# Shaping a minibinder for a YlbF family regulator

The target is a YlbF family regulator, or possibly one domain of it. Its binding site is mostly helical, mixing nonpolar side chains such as F48, V55 and F89 with several glutamines and charged residues. Every structure and binding effect described here is computed, and none is measured.

Target sequence: MNVYDEAHALARALKESPEYTTYLALKEKVSENDDLSASINDFQAKQFQLQAQQVLGGEMGSDMMEQIQNLYQILLKDPLAAQYLQAEFAFTRLVSDVYGILGEVIRLGPQE

Starting binder, 64 residues in four helices: SEAARERYLILMKAFLAELREEAEKEGEEDIFEVLKDPEIQEGLETFRIESGGYFIEMFYELNQ

Co-folded model of the target and the binder:
């Protein structure tokens, strides 16, 4: 057993995980609806813009946060959109957990 | 964690650089307007996944 064999096994486990397969299935369903896809992209782009402004040292406007919250409430009314966003979150949590496990061994930064 | 925050910042700065390059090519002064482009949307998805829950977790904390 060697590191490369285990890395490939991890990659297979991720590809087979319910978090990944659910995310991909819902992403495909969302892609079939152009209006919904555009709404989700608008929401995610605004989320990115808000986060980017914090990193760049700009002040966050209350108007942008309110716009994001309003878009989120609208999206939650569509069950497909709600399921997609939850599946994305679940998959990102799984990916983050895997990176955390690796980070405890590699120790490239402060340990939590 | 600090390691997750560092990875997030590295990925954020890299994606912002990509946005600046695309905005300059299109003559767009607002770098965030290029997020409407389908190829940039694929980059945003990659960023969201690779940055892990840090990016999405912050939204849930703000949306309480």
């Amino acid at each position: 057993m060697n590191v490369y064999d285990e890395a490939h096994a991890l990659a297979r486990a991720l590809k087979e995980s319910p978090e990944y397969t659910t995310y991909l299935a819902l992403k495909e369903k969302v892609s079939e609806n152009d209006d919904l896809s555009a709404s989700i992209n608008d929401f995610q782009a605004k989320q990115f813009q808000l986060q980017a402004q914090q990193v760049l040292g700009g002040e966050m406007g209350s108007d942008m946060m309110e716009q994001i919250q309003n878009l989120y409430q609208i999206l939650l009314k569509d069950p497909l959109a709600a399921q997609y966003l939850q599946a994305e979150f679940a998959f990102t949590r799984l990916v983050s957990d895997v990176y955390g496990i690796l980070g405890e061994v590699i120790r490239l930064g402060p340990q939590e | 964690s600090e390691a997750a925050r560092e990875r997030y910042l590295i990925l954020m700065k890299a994606f912002l650089a990509e946005l600046r390059e695309e905005a300059e090519k299109e003559g767009e002064e607002d770098i965030f307007e290029v997020l409407k482009d389908p190829e940039i949307q694929e980059g945003l998805e990659t960023f969201r996944i690779e940055s892990g829950g840090y990016f999405i977790e912050m939204f849930y904390e703000l949306n309480q």

Each trial mutates the parent sequence, meaning the best binder so far, and is compared with it. Mutations always refer to the binder.

## The surface around target F48 and Q51

What happens with M12H in helix 1 and L35F in helix 2?

Prediction: The variant is far less likely to bind, by the model. H12 keeps methionine's place against target F48, Q51, A52 and V55, and F35 still meets target A45. The contacts leave the drop unexplained, though polar histidine may suit this largely nonpolar patch poorly.

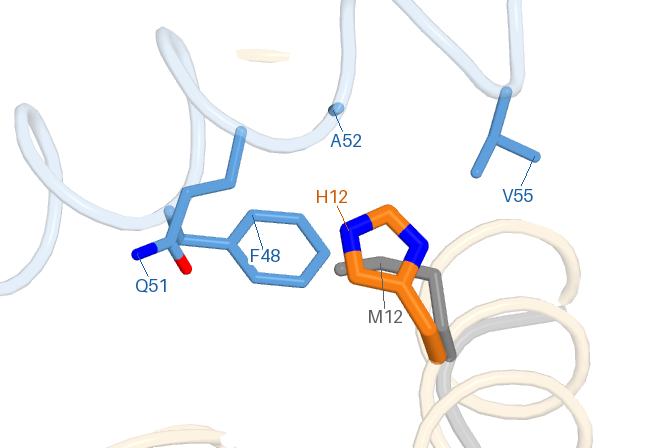
M12H beside target F48, Q51, A52 and V55, with the old side chain gray, the new one orange and target residues blue. Throughout, dashed lines are the polar contacts of just the one model drawn; the text counts only contacts that most of the models share.

How do Q41N in helix 3 and F55Y in helix 4 fare?

Prediction: They score below the parent sequence. The shorter side chain at binder position 41 loses its hydrogen bond to target N41, a plausible cost. Y55 lies against target Q47, F48 and Q51, just as phenylalanine does.

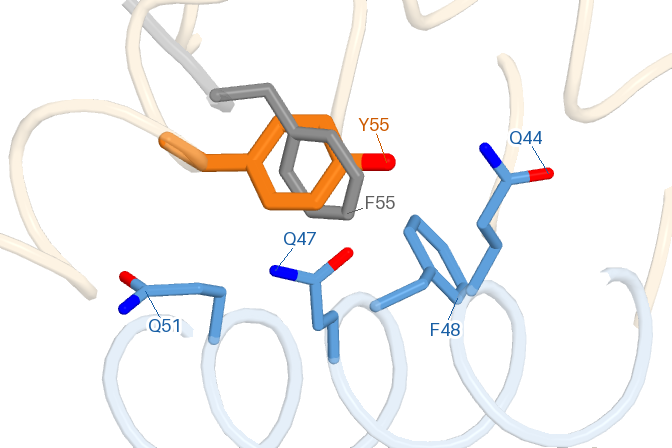
F55Y with target Q44, Q47, F48 and Q51.

What about L16I in helix 1 with F55L?

Prediction: The variant is about as likely to bind, by the model. I16 keeps target A52 and L56 but loses F48, which binder L35 now reaches. L55 retains phenylalanine's partners, suggesting that a ring is dispensable in this setting.

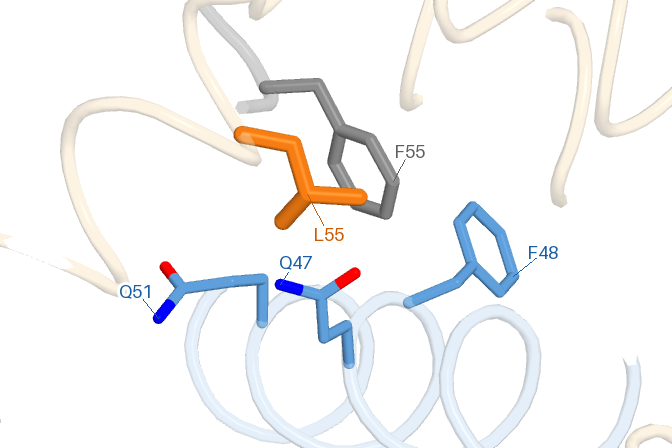
F55L with target Q47, F48 and Q51.

What do R7N and Y8K do to helix 1?

Prediction: They are expected to leave binding about unchanged. Position 7 gives up its contact with target Y99, and position 8 its hydrogen bond to target Q51. These may matter little, or a new salt bridge from binder E57 to target R93 may compensate.

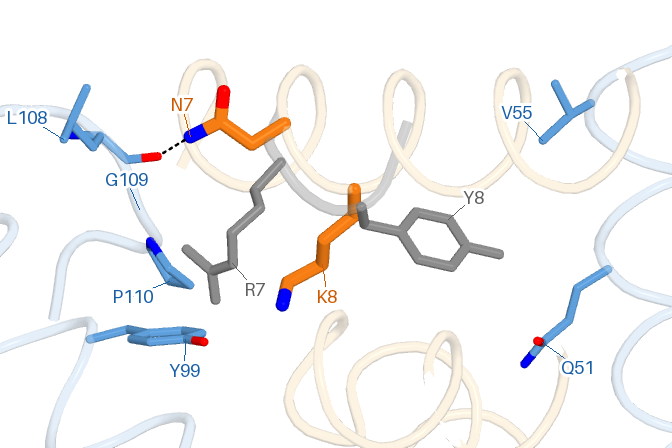
R7N and Y8K near target Q51, V55 and Y99.

And F15P with L16Q, farther along that helix?

Prediction: The pair is predicted to diminish binding sharply. In the parent sequence both residues cover target F48, and L16 also meets target A52 and L56. The variant cannot be placed reliably. Proline may disrupt the helix, while glutamine makes a nonpolar surface polar.

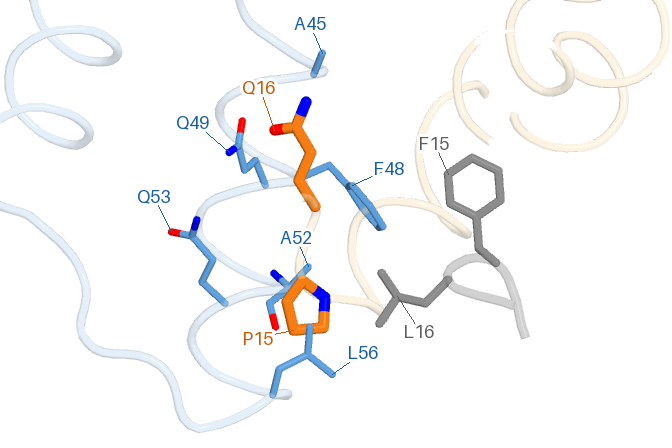
F15P and L16Q laid onto the parent sequence's pose, near target F48, A52 and L56.

## Helices 3 and 4 along the target's glutamines

How does F55Y fare alongside N63M, near the binder's C-terminus?

Prediction: This variant scores above the parent sequence and replaces it. Y55 keeps its packing and now hydrogen-bonds to the backbone of target F48, while its own backbone bonds to target Q51. Where N63 only grazes target Q69, the longer, nonpolar M63 rests against target M65, I68 and Q69 and makes a backbone hydrogen bond to Q69. Either mutation could supply the gain.

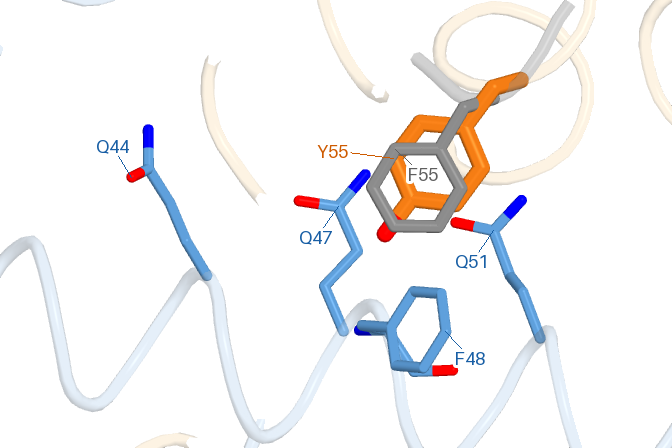
F55Y beside target Q44, Q47, F48 and Q51.

What follows from R48H in helix 3 with Y55L?

Prediction: The modelled score falls far below the parent sequence's. Binder R48 hydrogen-bonds to target Q47 and forms a salt bridge with target E88, whereas the shorter, mostly neutral histidine only brushes them. L55 keeps tyrosine's packing but loses its hydrogen bonds.

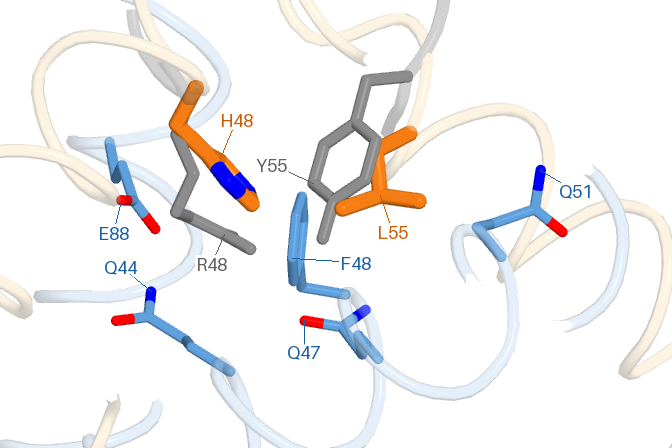
R48H and Y55L with target Q44, Q47, F48, Q51 and E88.

What do G53P and I56Q bring to helix 4?

Prediction: They are predicted to boost binding, and both join the parent sequence. G53 hardly reaches the target, but P53 settles against target F89, R93 and S96. Proline adds nonpolar surface and may stiffen the backbone. Q56 gives up isoleucine's contact with target T92, keeps F89, and uses its amide to hydrogen-bond to target Q47.

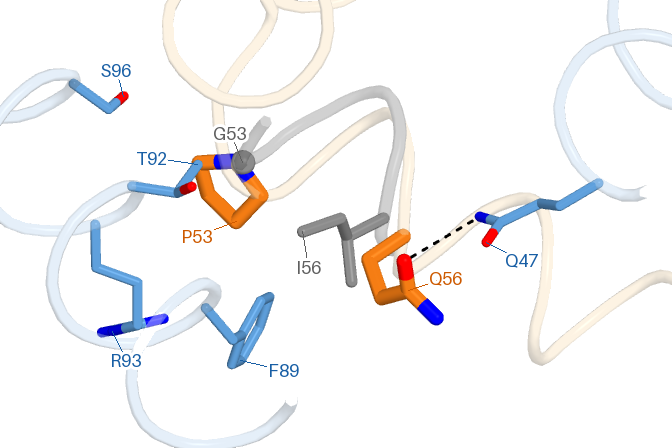
G53P and I56Q with target Q47, F89, T92, R93 and S96.

How does the binder respond to R48Y with Y55F?

Prediction: By the model, it is much less likely to bind. Y48 hydrogen-bonds to the backbone of target Q44 and F48, but has no charge to replace arginine's salt bridge with target E88. F55 loses tyrosine's hydrogen bonds and touches only target Q51.

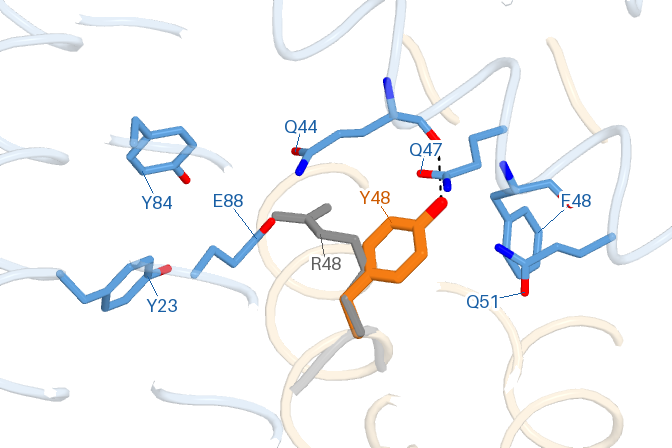
R48Y near target Q44, Q47, F48 and E88.

## Charged positions facing target Y99, K27 and E88

What is the effect of R7E and R20Q in helix 1?

Prediction: The variant scores level with the parent sequence, which stays. R7's contact with target Y99 and R20's faint touch on target L56 both vanish. Position 7 has now accepted a neutral and an acidic replacement, so it appears peripheral.

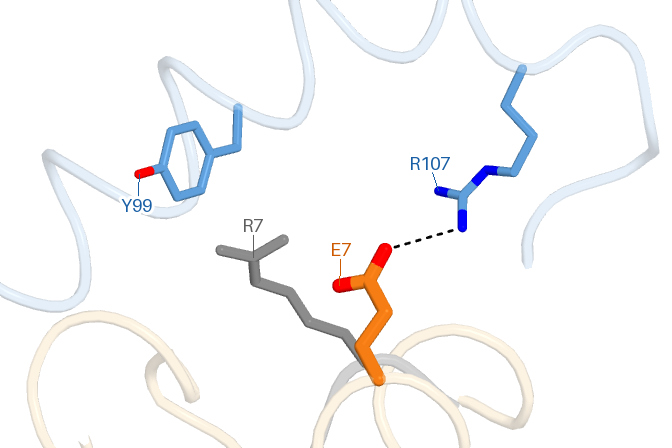
R7E near target Y99 and R107.

What happens with E45S in helix 3 and Q56I?

Prediction: Together they are expected to diminish binding. Serine is too short to keep binder E45's hydrogen bond to target Y23 and lacks the charge to pair with target K27, although binder E42 takes up that pairing. I56 keeps target F89 but cannot hydrogen-bond to Q47. Either loss could matter.

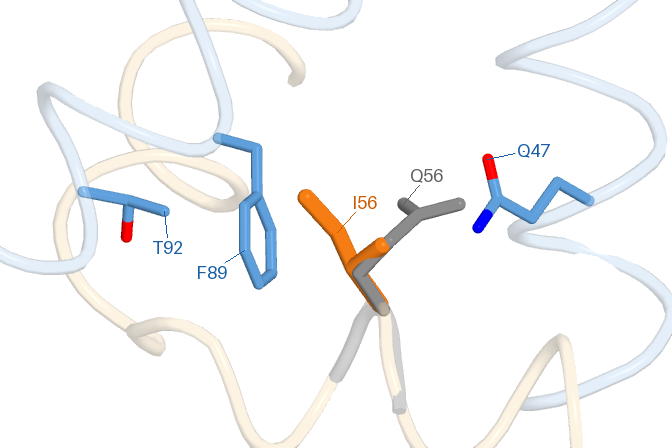
Q56I with target Q47, F89 and T92.

And Y8S in helix 1 with R48N?

Prediction: This pair scores far below the parent sequence. S8 loses tyrosine's contact with target V55. N48 scarcely reaches target Q44 and E88, forfeiting arginine's hydrogen bond and salt bridge. Since position 8 tolerates lysine in an earlier trial, R48N is the likelier cause.

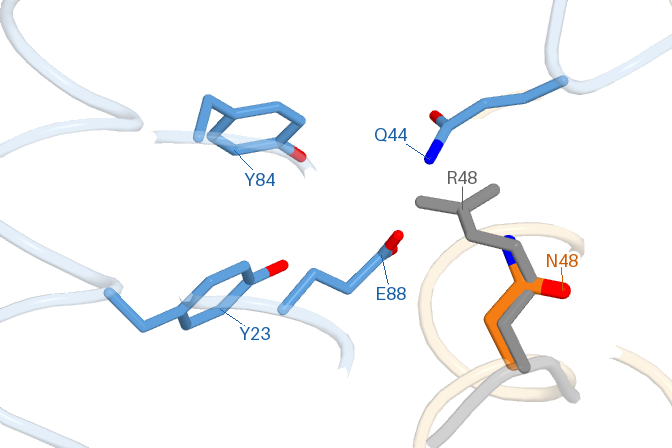
R48N near target Y23, Q44, Y84 and E88.

## Packing near target F48 and F89

How do L44T in helix 3 and P53Q fare?

Prediction: They are predicted to diminish binding greatly. Binder L44 rests on target Q44 and F48, but the smaller, more polar threonine makes no lasting contact. The glutamine at binder position 53 keeps target F89 and R93 and loses S96.

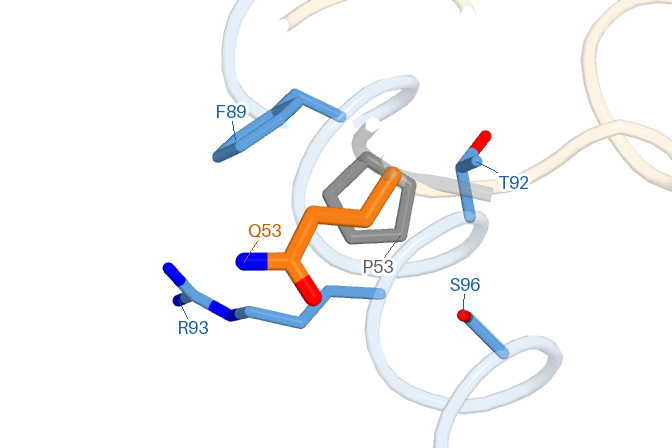
P53Q with target F89, T92, R93 and S96.

What about valine at two positions, P53V and Y55V?

Prediction: Binding becomes far less likely, by the model. Of proline's partners, V53 keeps only target R93. Binder V55 loses tyrosine's hydrogen bonds and just skims target Q51. Valine seems too short for position 55, and its branched shape is also a poor fit for helices.

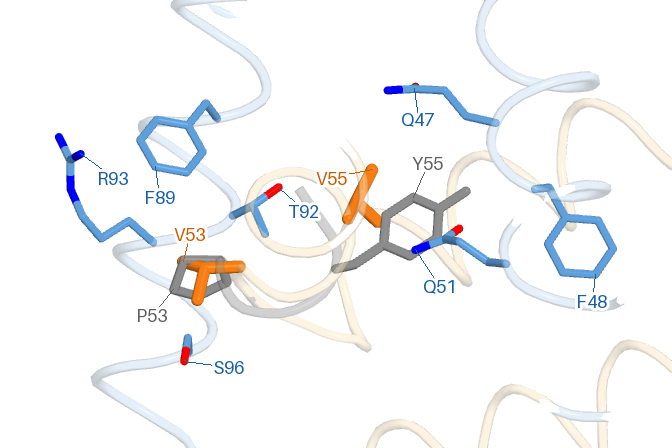
P53V and Y55V with target Q47, F48, Q51, F89, R93 and S96.

What comes of combining L16I with Y55F?

Prediction: The combination scores below the parent sequence. I16 again loses target F48. F55 packs against target Q47, F48 and Q51, but has no hydroxyl to bond to the F48 backbone. Because L16I appears earlier in a neutral pair, the missing hydroxyl is a reasonable suspect.

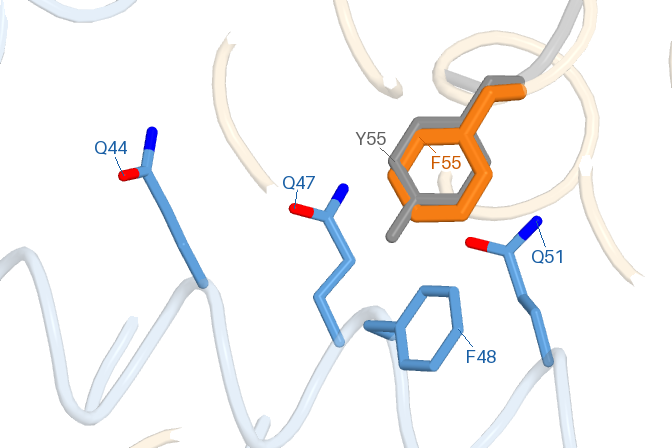
Y55F with target Q44, Q47, F48 and Q51.

What do F47Y and R48H do side by side in helix 3?

Prediction: The variant is much less likely to bind, by the model. Y47 keeps phenylalanine's contact with target F48 and adds a hydrogen bond to target Q51. H48 still touches target Q44 but loses both the hydrogen bond to it and the salt bridge with target E88, which probably outweighs that addition.

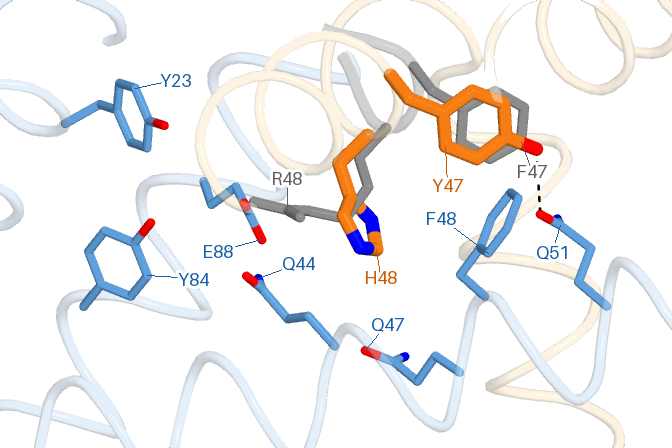
F47Y and R48H with target Q44, Q47, F48, Q51 and E88.

## The assembled interface

The best design carries G53P, F55Y, I56Q and N63M. It scores far above the starting binder, and its interface is predicted with confidence.

Final sequence: SEAARERYLILMKAFLAELREEAEKEGEEDIFEVLKDPEIQEGLETFRIESGPYYQEMFYELMQ

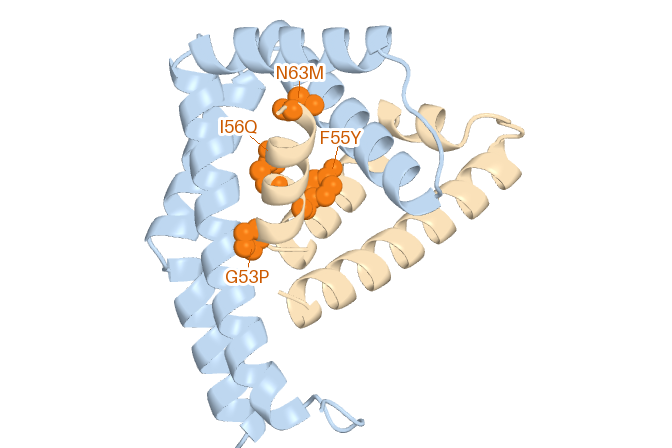
The whole final complex, with the target pale blue, the binder pale orange and side chains that differ from the start as orange spheres.

## What this target wants

The predictions favor nonpolar cover around target F48, A52 and V55, supplied by binder M12, F15, L16, L44 and F47. They also favor arginine at binder position 48, long and charged enough to pair with target E88. Every variant replacing it scores far below its parent sequence, though each carries a second mutation.

In helix 4, the favored set is proline at 53 against target F89, tyrosine at 55 for packing and a hydrogen bond to target F48, glutamine at 56 for target Q47, and methionine at 63 against target M65 and I68. These arrive in pairs, so their separate contributions remain uncertain. Binder Q41 and E45 appear worth keeping for their bonds to target N41, Y23 and K27, while binder positions 7, 8 and 20 look more forgiving.

The predictions argue against polar replacements in the nonpolar patch, proline within helix 1, a short side chain at binder position 55, and giving up the salt bridge to target E88.